Interviewer: A methionine on the target's exposed strand sits among several of the binder's aromatic rings. What surrounds it? Here are the sequences.

Target, the cytoplasmic domain of a bacterial cation efflux protein: MIDGIRELAADVPAIERVHEVLTMHMGPDFLLVNISVKFAPGTVAADMEAAIAGLDARIKGSYPEARRIFVEAEGRAGA

Starting minibinder, 81 residues: SLKEILKEMEKFLNDDTLTAKDYEEFEKKLEKKLNSYFKKNGGSFEFSKDSDGKYSERMIRMFRRMLKELFEFLKEFEKNQ

A model of the two together, with the target as the first chain:
Amino acid sequence: MIDGIRELAADVPAIERVHEVLTMHMGPDFLLVNISVKFAPGTVAADMEAAIAGLDARIKGSYPEARRIFVEAEGRAGA
Amino acid sequence: SLKEILKEMEKFLNDDTLTAKDYEEFEKKLEKKLNSYFKKNGGSFEFSKDSDGKYSERMIRMFRRMLKELFEFLKEFEKNQ
């Protein structure tokens, strides 16, 4: 599950790096997902919002139980 | 009971002096209690993360956000029992 979610996020062009993925699964029907990412330099807010919306849709497509998905743009790792 | 678990979650969320070790311990404790509760009702509960179990500042922030959402969900779940 986490590896699949990480792969989906890594496939988003605007996302340069996936830092952490945290899940809480109340089986079978309720999954919470939180993903920390770094967006590519120069990505404007509107493009970040579009990328997050697209990622949300793809995760829910693969994991219909994902009721809440949080994507955090806190990606200045090492900076 | 779920009410007791909710009280523990609320106390944890309102405490701003907690260390990374406290988060590691609470994660384990909460998972055991929620899993025990949900097993009685035909379900399960699991935390998962892609780190070695240590809590960085980023992971603490992520965990707290998710814990707040879990808290609200469990309150509604208990109310609608």
């Amino acid at each position: 599950m986490i590896d699949g979610i990480r792969e989906l996020a890594a496939d988003v062009p605007a996302i340069e790096r996936v830092h952490e993925v945290l899940t809480m699964h109340m089986g079978p029907d309720f999954l919470l997902v939180n993903i920390s990412v770094k967006f590519a330099p120069g990505t404007v807010a509107a493009d970040m919002e579009a990328a997050i919306a697209g990622l949300d849709a793809r995760i829910k497509g693969s994991y219909p139980e994902a009721r809440r998905i949080f994507v955090e743009a806190e990606g200045r790792a090492g900076a | 009971s779920l009410k007791e678990i909710l009280k523990e979650m609320e106390k944890f969320l309102n405490d701003d002096t907690l260390t990374a070790k406290d988060y590691e311990e609470f994660e384990k404790k909460l998972e055991k209690k929620l899993n025990s509760y949900f097993k009685k009702n035909g379900g399960s509960f699991e935390f998962s993360k892609d780190s070695d179990g240590k809590y960085s500042e980023r992971m603490i922030r992520m965990f707290r956000r998710m814990l707040k959402e879990l808290f609200e969900f469990l309150k509604e779940f208990e109310k609608n029992q």

Designer: That is target M26, part of a hydrophobic ridge with L22 and M24. The binder pairs its own strand with that target strand and lays its third helix across the neighboring sheet. All structures and binding outcomes here are computed rather than measured.

Interviewer: The starting design is our incumbent. Binder F38, in the second helix, rests on target M26, and L67, in the third, grazes target M24. What do F38H and L67Y do?

Designer: The mutant ranks lower. Neither new residue keeps a consistent contact, and the backbone hydrogen bond from binder S44 to target G27 disappears. Poorer cover of the ridge may be the cause, though either edit could be responsible.

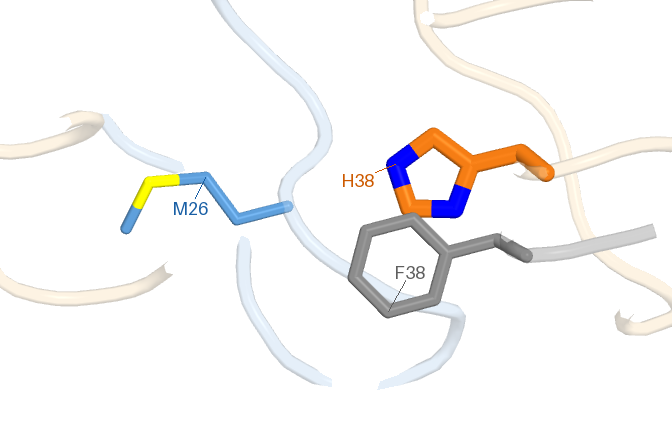
Binder edit F38H beside target M26, with the old side chain gray, the new one orange and the target blue. Here and below, any dashes link polar atoms that lie close in one sampled model; the discussion ignores those that don't recur across predictions.

Interviewer: On the binder's strand, F45 touches target M26 and E46 pairs with target H25. How about F45V with E46V?

Designer: Together they are predicted to be neutral, so the incumbent stays. V45 still reaches M26, and V46 keeps the hydrogen bond, which runs between backbones and probably asks little of the side chain.

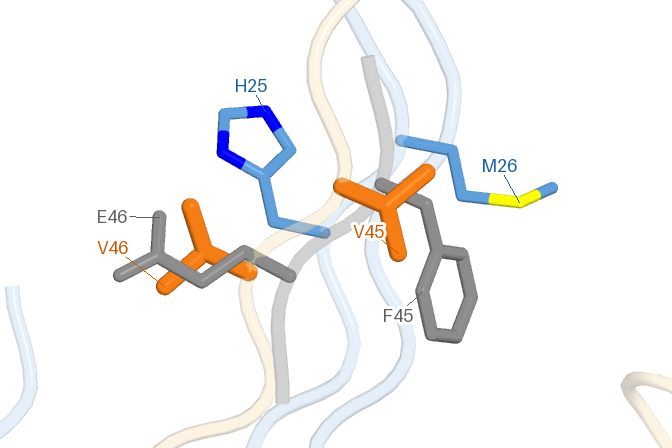
Edits F45V and E46V with target H25 and M26.

Interviewer: Binder loop residue S56 brushes target E20, while R65, in the third helix, meets target F70 and forms a salt bridge with E72. What of S56E plus R65N?

Designer: The ranking hardly moves. E56 has no lasting partner and N65 only skims target N34, while binder L67 settles against target M24. The salt bridge appears dispensable, unless other changes offset its loss.

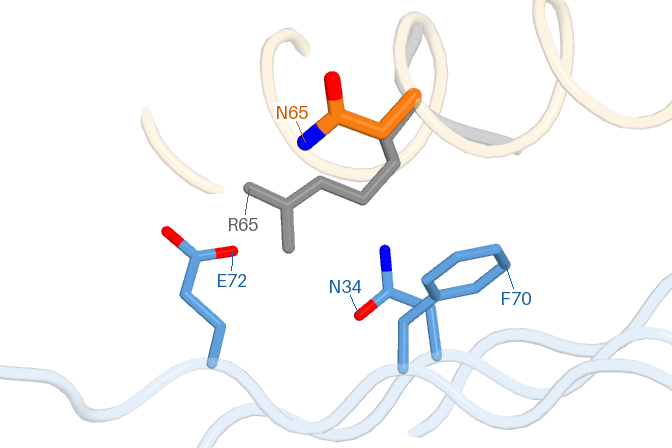
Edit R65N near target N34, F70 and E72.

Interviewer: Further along that helix, E69 pairs with target R68 and touches F70, and binder L70 covers target M24 and M26. What happens with E69K and L70E?

Designer: This mutant underperforms badly in silico. It cannot be placed reliably on the target, so there are no new contacts to read. Lysine facing an arginine and glutamate facing a hydrophobic ridge are both plausible problems, but their effects cannot be separated.

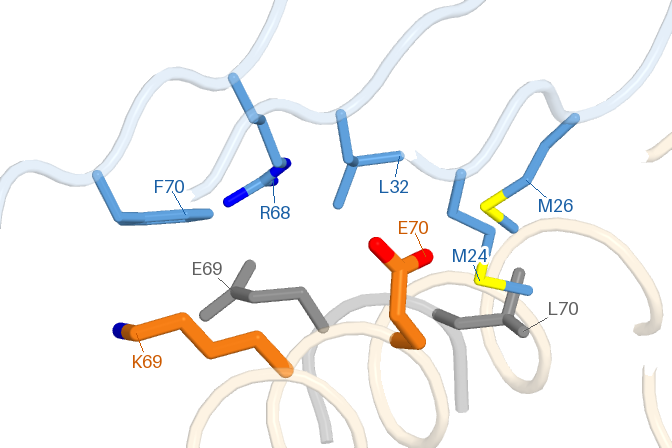
Edits E69K and L70E with target M24, M26, L32, R68 and F70.

Interviewer: Back on the binder's strand, F47 lies against target M24. How does F47V fare?

Designer: It is predicted to bind more tightly and becomes the incumbent. Valine makes only light contact with target L22, T23 and M24, but binder M66 gains target F70 and binder L74 gains target M26. Binder R58 loses its salt bridge to target E20. Valine suits strands, and removing the ring may let the helix settle closer.

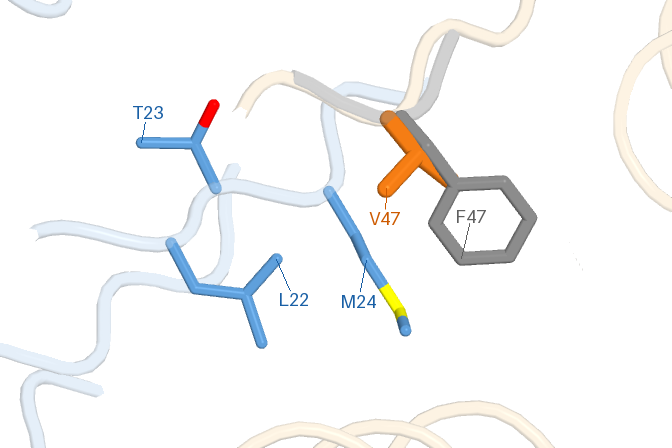
Edit F47V beside target L22, T23 and M24.

Interviewer: On the same strand, binder K49 leans on target L22. And K49F?

Designer: That edit is expected to reduce affinity. The ring still meets L22, but binder M59 loses its own contact there. A bulky aromatic may disturb neighboring packing, even beside a hydrophobic partner.

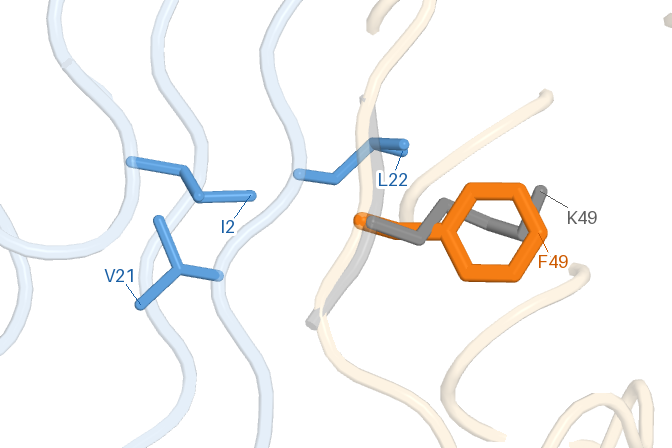
Edit K49F with target I2, V21 and L22.

Interviewer: Binder M62 reaches from the third helix to target E20, L22, N34, I35 and S36. What does M62L do?

Designer: It ranks far lower. Leucine keeps those partners except I35, a small change that doesn't fully explain so large a drop. My inference is that this spot needs methionine's longer, flexible, unbranched chain.

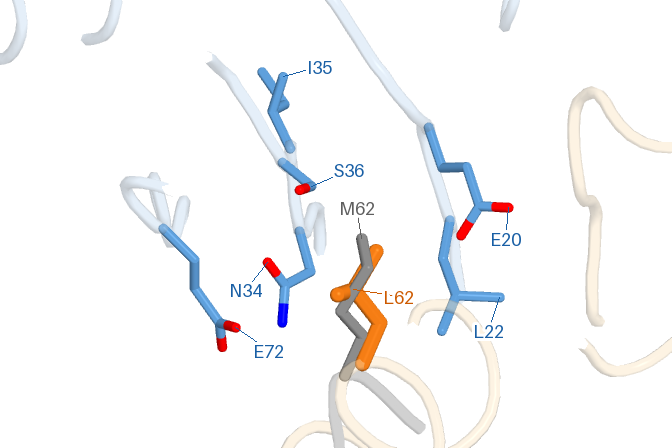
Edit M62L among target E20, L22, N34, I35, S36 and E72.

Interviewer: Nearby, binder M59 touches target E20 and L22, while binder R61 has no regular partner in the incumbent. What about M59I with R61Y?

Designer: The mutant comes out about level and isn't kept. I59 retains E20 but lets go of L22, and Y61 lies against target E72. The loss and gain might cancel, or both might be unimportant.

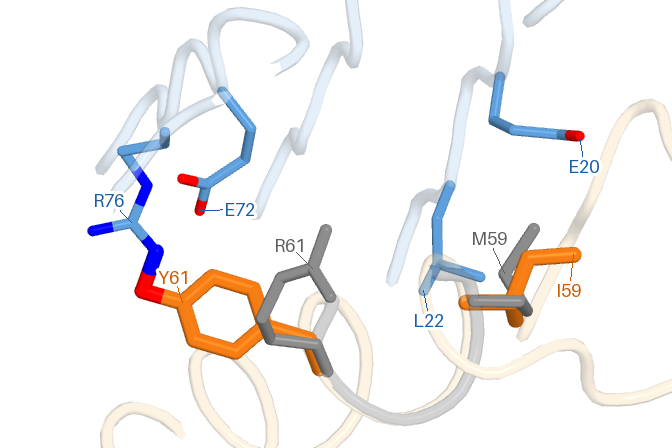
Edits M59I and R61Y with target E20, L22, E72 and R76.

Interviewer: Binder loop residue D50 forms a salt bridge with target R6, touches I2 and E20, and hydrogen-bonds to V21. In the third helix, F73 meets target F30. How do D50S and F73H compare?

Designer: The pair outperforms the incumbent in silico, so both edits join F47V. Serine keeps I2 and the V21 bonds, hydrogen-bonds to R6 and no longer touches E20. Histidine contacts target M26 as well as F30. Removing a negative charge near E20 could help, but neither edit can be credited alone.

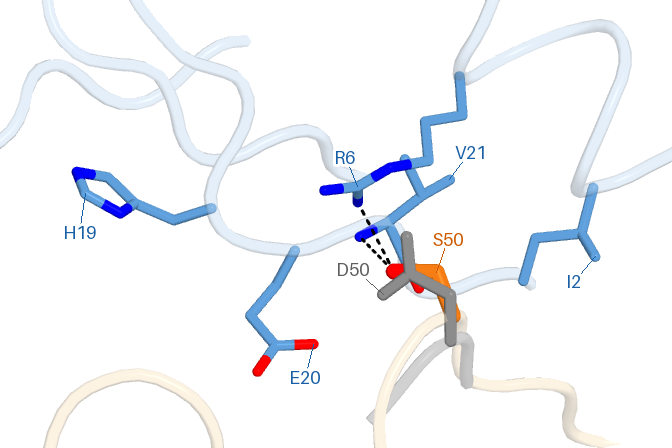
Edit D50S among target I2, R6, H19, E20 and V21.

Interviewer: G43, in the loop before the binder's strand, is just within reach of target G27. What comes of G43R?

Designer: Predicted binding is essentially unchanged. Arginine forms a salt bridge with target D29, while binder S50 slips away from target I2. A charge pair at the rim may gain little over contact with water.

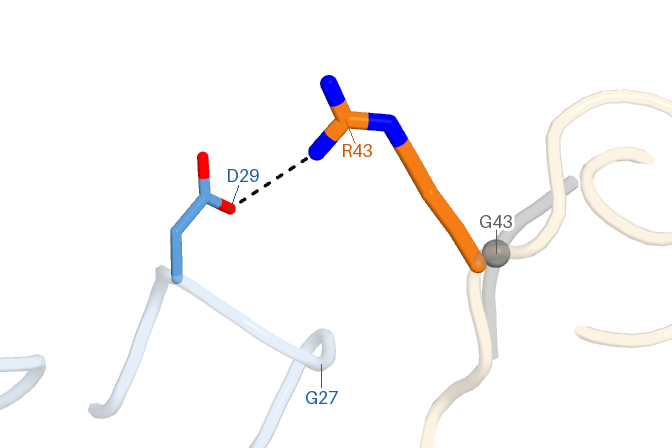
Edit G43R near target G27 and D29.

Interviewer: Binder K49 still rests on target L22. What if the edit is K49Q?

Designer: The mutant is predicted to bind more weakly. Glutamine only brushes target I2, V21 and L22. Since phenylalanine also ranks lower here, lysine's long flexible chain, its positive charge or both may matter.

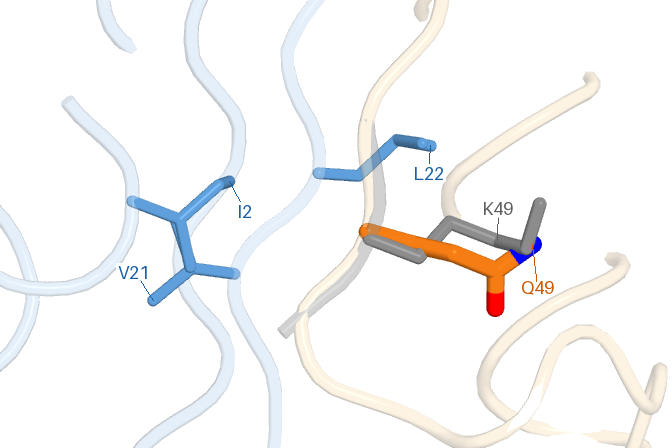
Edit K49Q beside target I2, V21 and L22.

Interviewer: And G43I, replacing the binder glycine that skims target G27?

Designer: It ranks alongside the incumbent, so glycine stays. Isoleucine reaches target M26, but binder H73 loses that contact. With arginine also neutral, this loop position seems tolerant, with little to gain from either kind of contact.

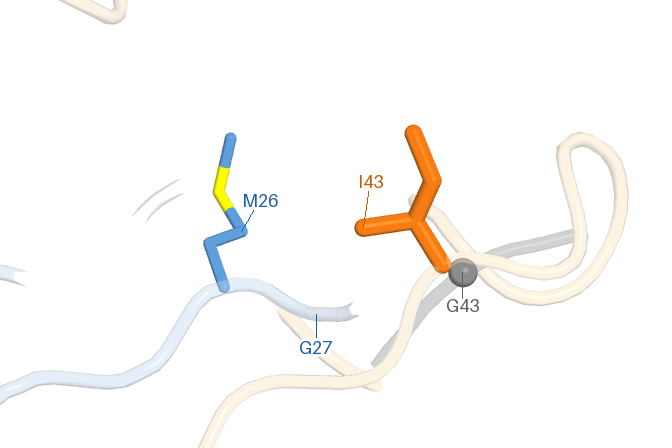
Edit G43I with target M26 and G27.

Interviewer: Binder E46 holds target H25 through the backbone. Does shortening it with E46D matter?

Designer: The edit is predicted to be neutral and isn't carried forward. Aspartate keeps the same hydrogen bond, as valine does, which suggests that the backbone does the work here.

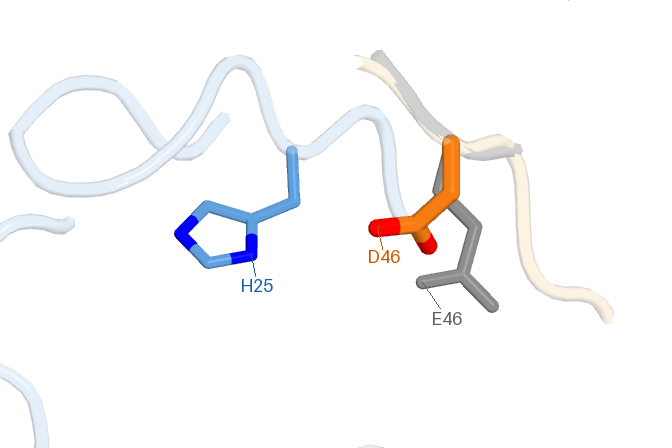
Edit E46D opposite target H25.

Interviewer: In the middle of the binder's third helix, M66 contacts target L22, T23, M24, L32, V33, N34 and F70. What is the result of M66L?

Designer: It is expected to enhance affinity, and this mutant becomes the incumbent. Leucine has exactly the same partners, so they don't explain the gain. It may fill the hollow with less flexibility to lose on binding. The same substitution ranks far lower at binder position 62, so local shape probably decides.

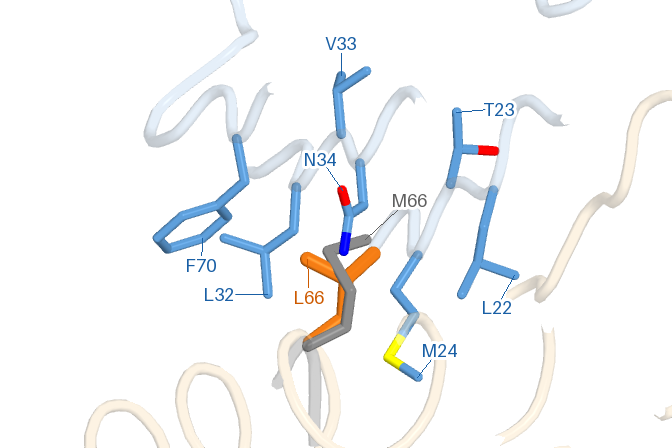
Edit M66L among target L22, T23, M24, L32, V33, N34 and F70.

Interviewer: Binder F45 now spans target M24 and M26. How does F45Y do?

Designer: There is no clear change in rank, and phenylalanine stays. Tyrosine covers both methionines, presumably with room for its hydroxyl. Binder S51 adds a hydrogen bond to target E20 and binder L70 reaches target M26, without evident benefit.

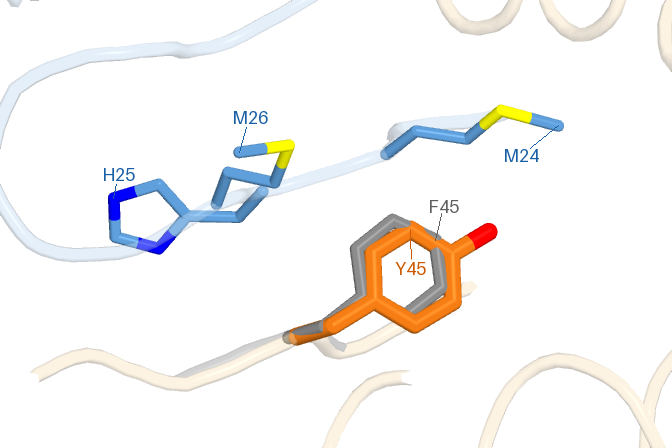
Edit F45Y with target M24, H25 and M26.

Interviewer: What about K49R, at the binder lysine lying against target L22?

Designer: It matches the incumbent in silico, so lysine remains. Arginine preserves the L22 contact. Set beside phenylalanine and glutamine, it suggests a preference for a long, positively charged side chain, although no salt bridge appears to account for that.

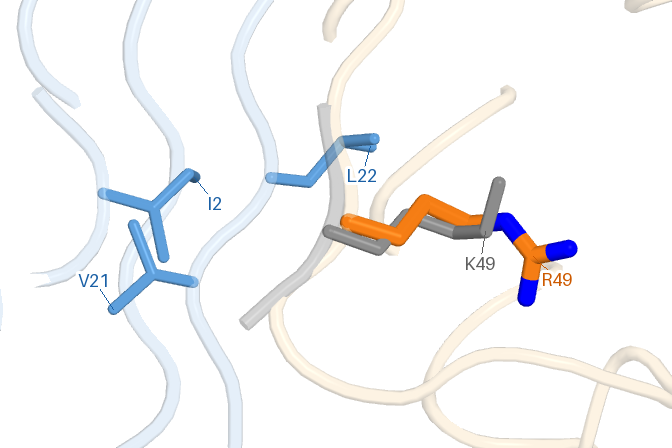
Edit K49R near target I2, V21 and L22.

Interviewer: And F45W, at the binder ring covering target M24 and M26?

Designer: That is predicted to be deleterious. Tryptophan keeps M26 but loses M24. Valine, in its earlier double mutant, and tyrosine are both tolerated, so the double ring may be too large to sit well on the ridge.

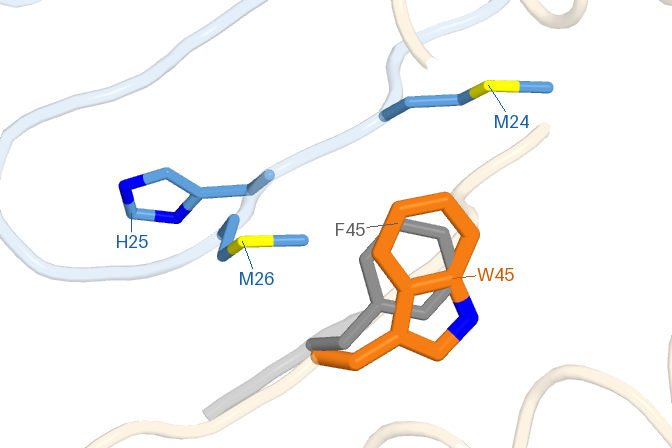
Edit F45W beside target M24, H25 and M26.

Interviewer: Binder L74, toward the end of the third helix, touches target M26. What does L74E do?

Designer: The mutant is predicted to bind much more weakly. Glutamate finds no stable partner, and the binder shifts on the target. Binder S44 now pairs with target H25 instead of G27, binder E46 loses its backbone bond, and binder F45 leaves M26. A charge beside the hydrophobic ridge probably upsets the packing that keeps the strands aligned.

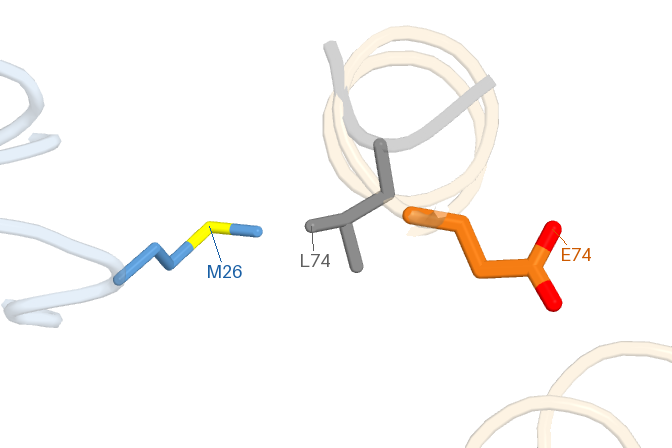
Edit L74E near target M26.

Interviewer: Which design comes out on top?

Designer: The incumbent carrying F47V, D50S, M66L and F73H. It ranks far higher than the start, and its interface is predicted with confidence.

Final sequence: SLKEILKEMEKFLNDDTLTAKDYEEFEKKLEKKLNSYFKKNGGSFEVSKSSDGKYSERMIRMFRRLLKELFEHLKEFEKNQ

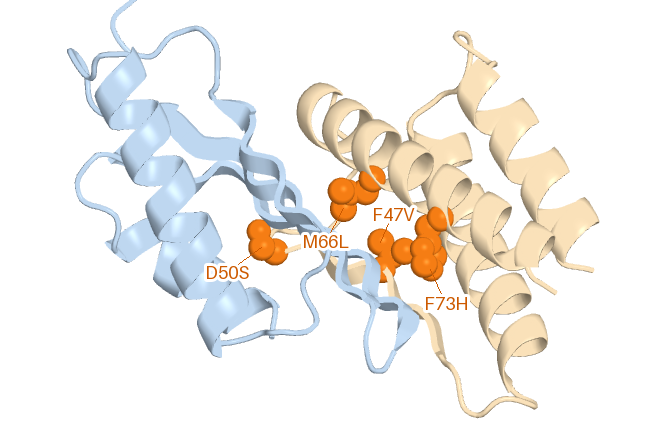
The final complex, with the target pale blue, the binder pale orange and side chains that differ from the start as orange spheres.

Interviewer: So what does this target want from a binder?

Designer: The predictions favor backbone pairing from binder positions 44, 46, 48 and 50 to target G27, H25, T23 and V21, with hydrophobic cover over target L22, M24 and M26. On the binder's strand, that means valine over phenylalanine at 47, lysine or arginine at 49, and a nonpolar or aromatic side chain smaller than tryptophan at 45. Positions 43 and 46 accept varied side chains.

On the binder's third helix, they favor methionine at 62 and leucine at 66 and 74. Support for binder S50 and H73, and for keeping F38, L67, L70 and the E69 salt bridge to target R68, comes only from paired edits. The predictions argue against leucine at 62, against phenylalanine or glutamine at 49, and against acidic residues in place of the leucines that cover the target's methionines.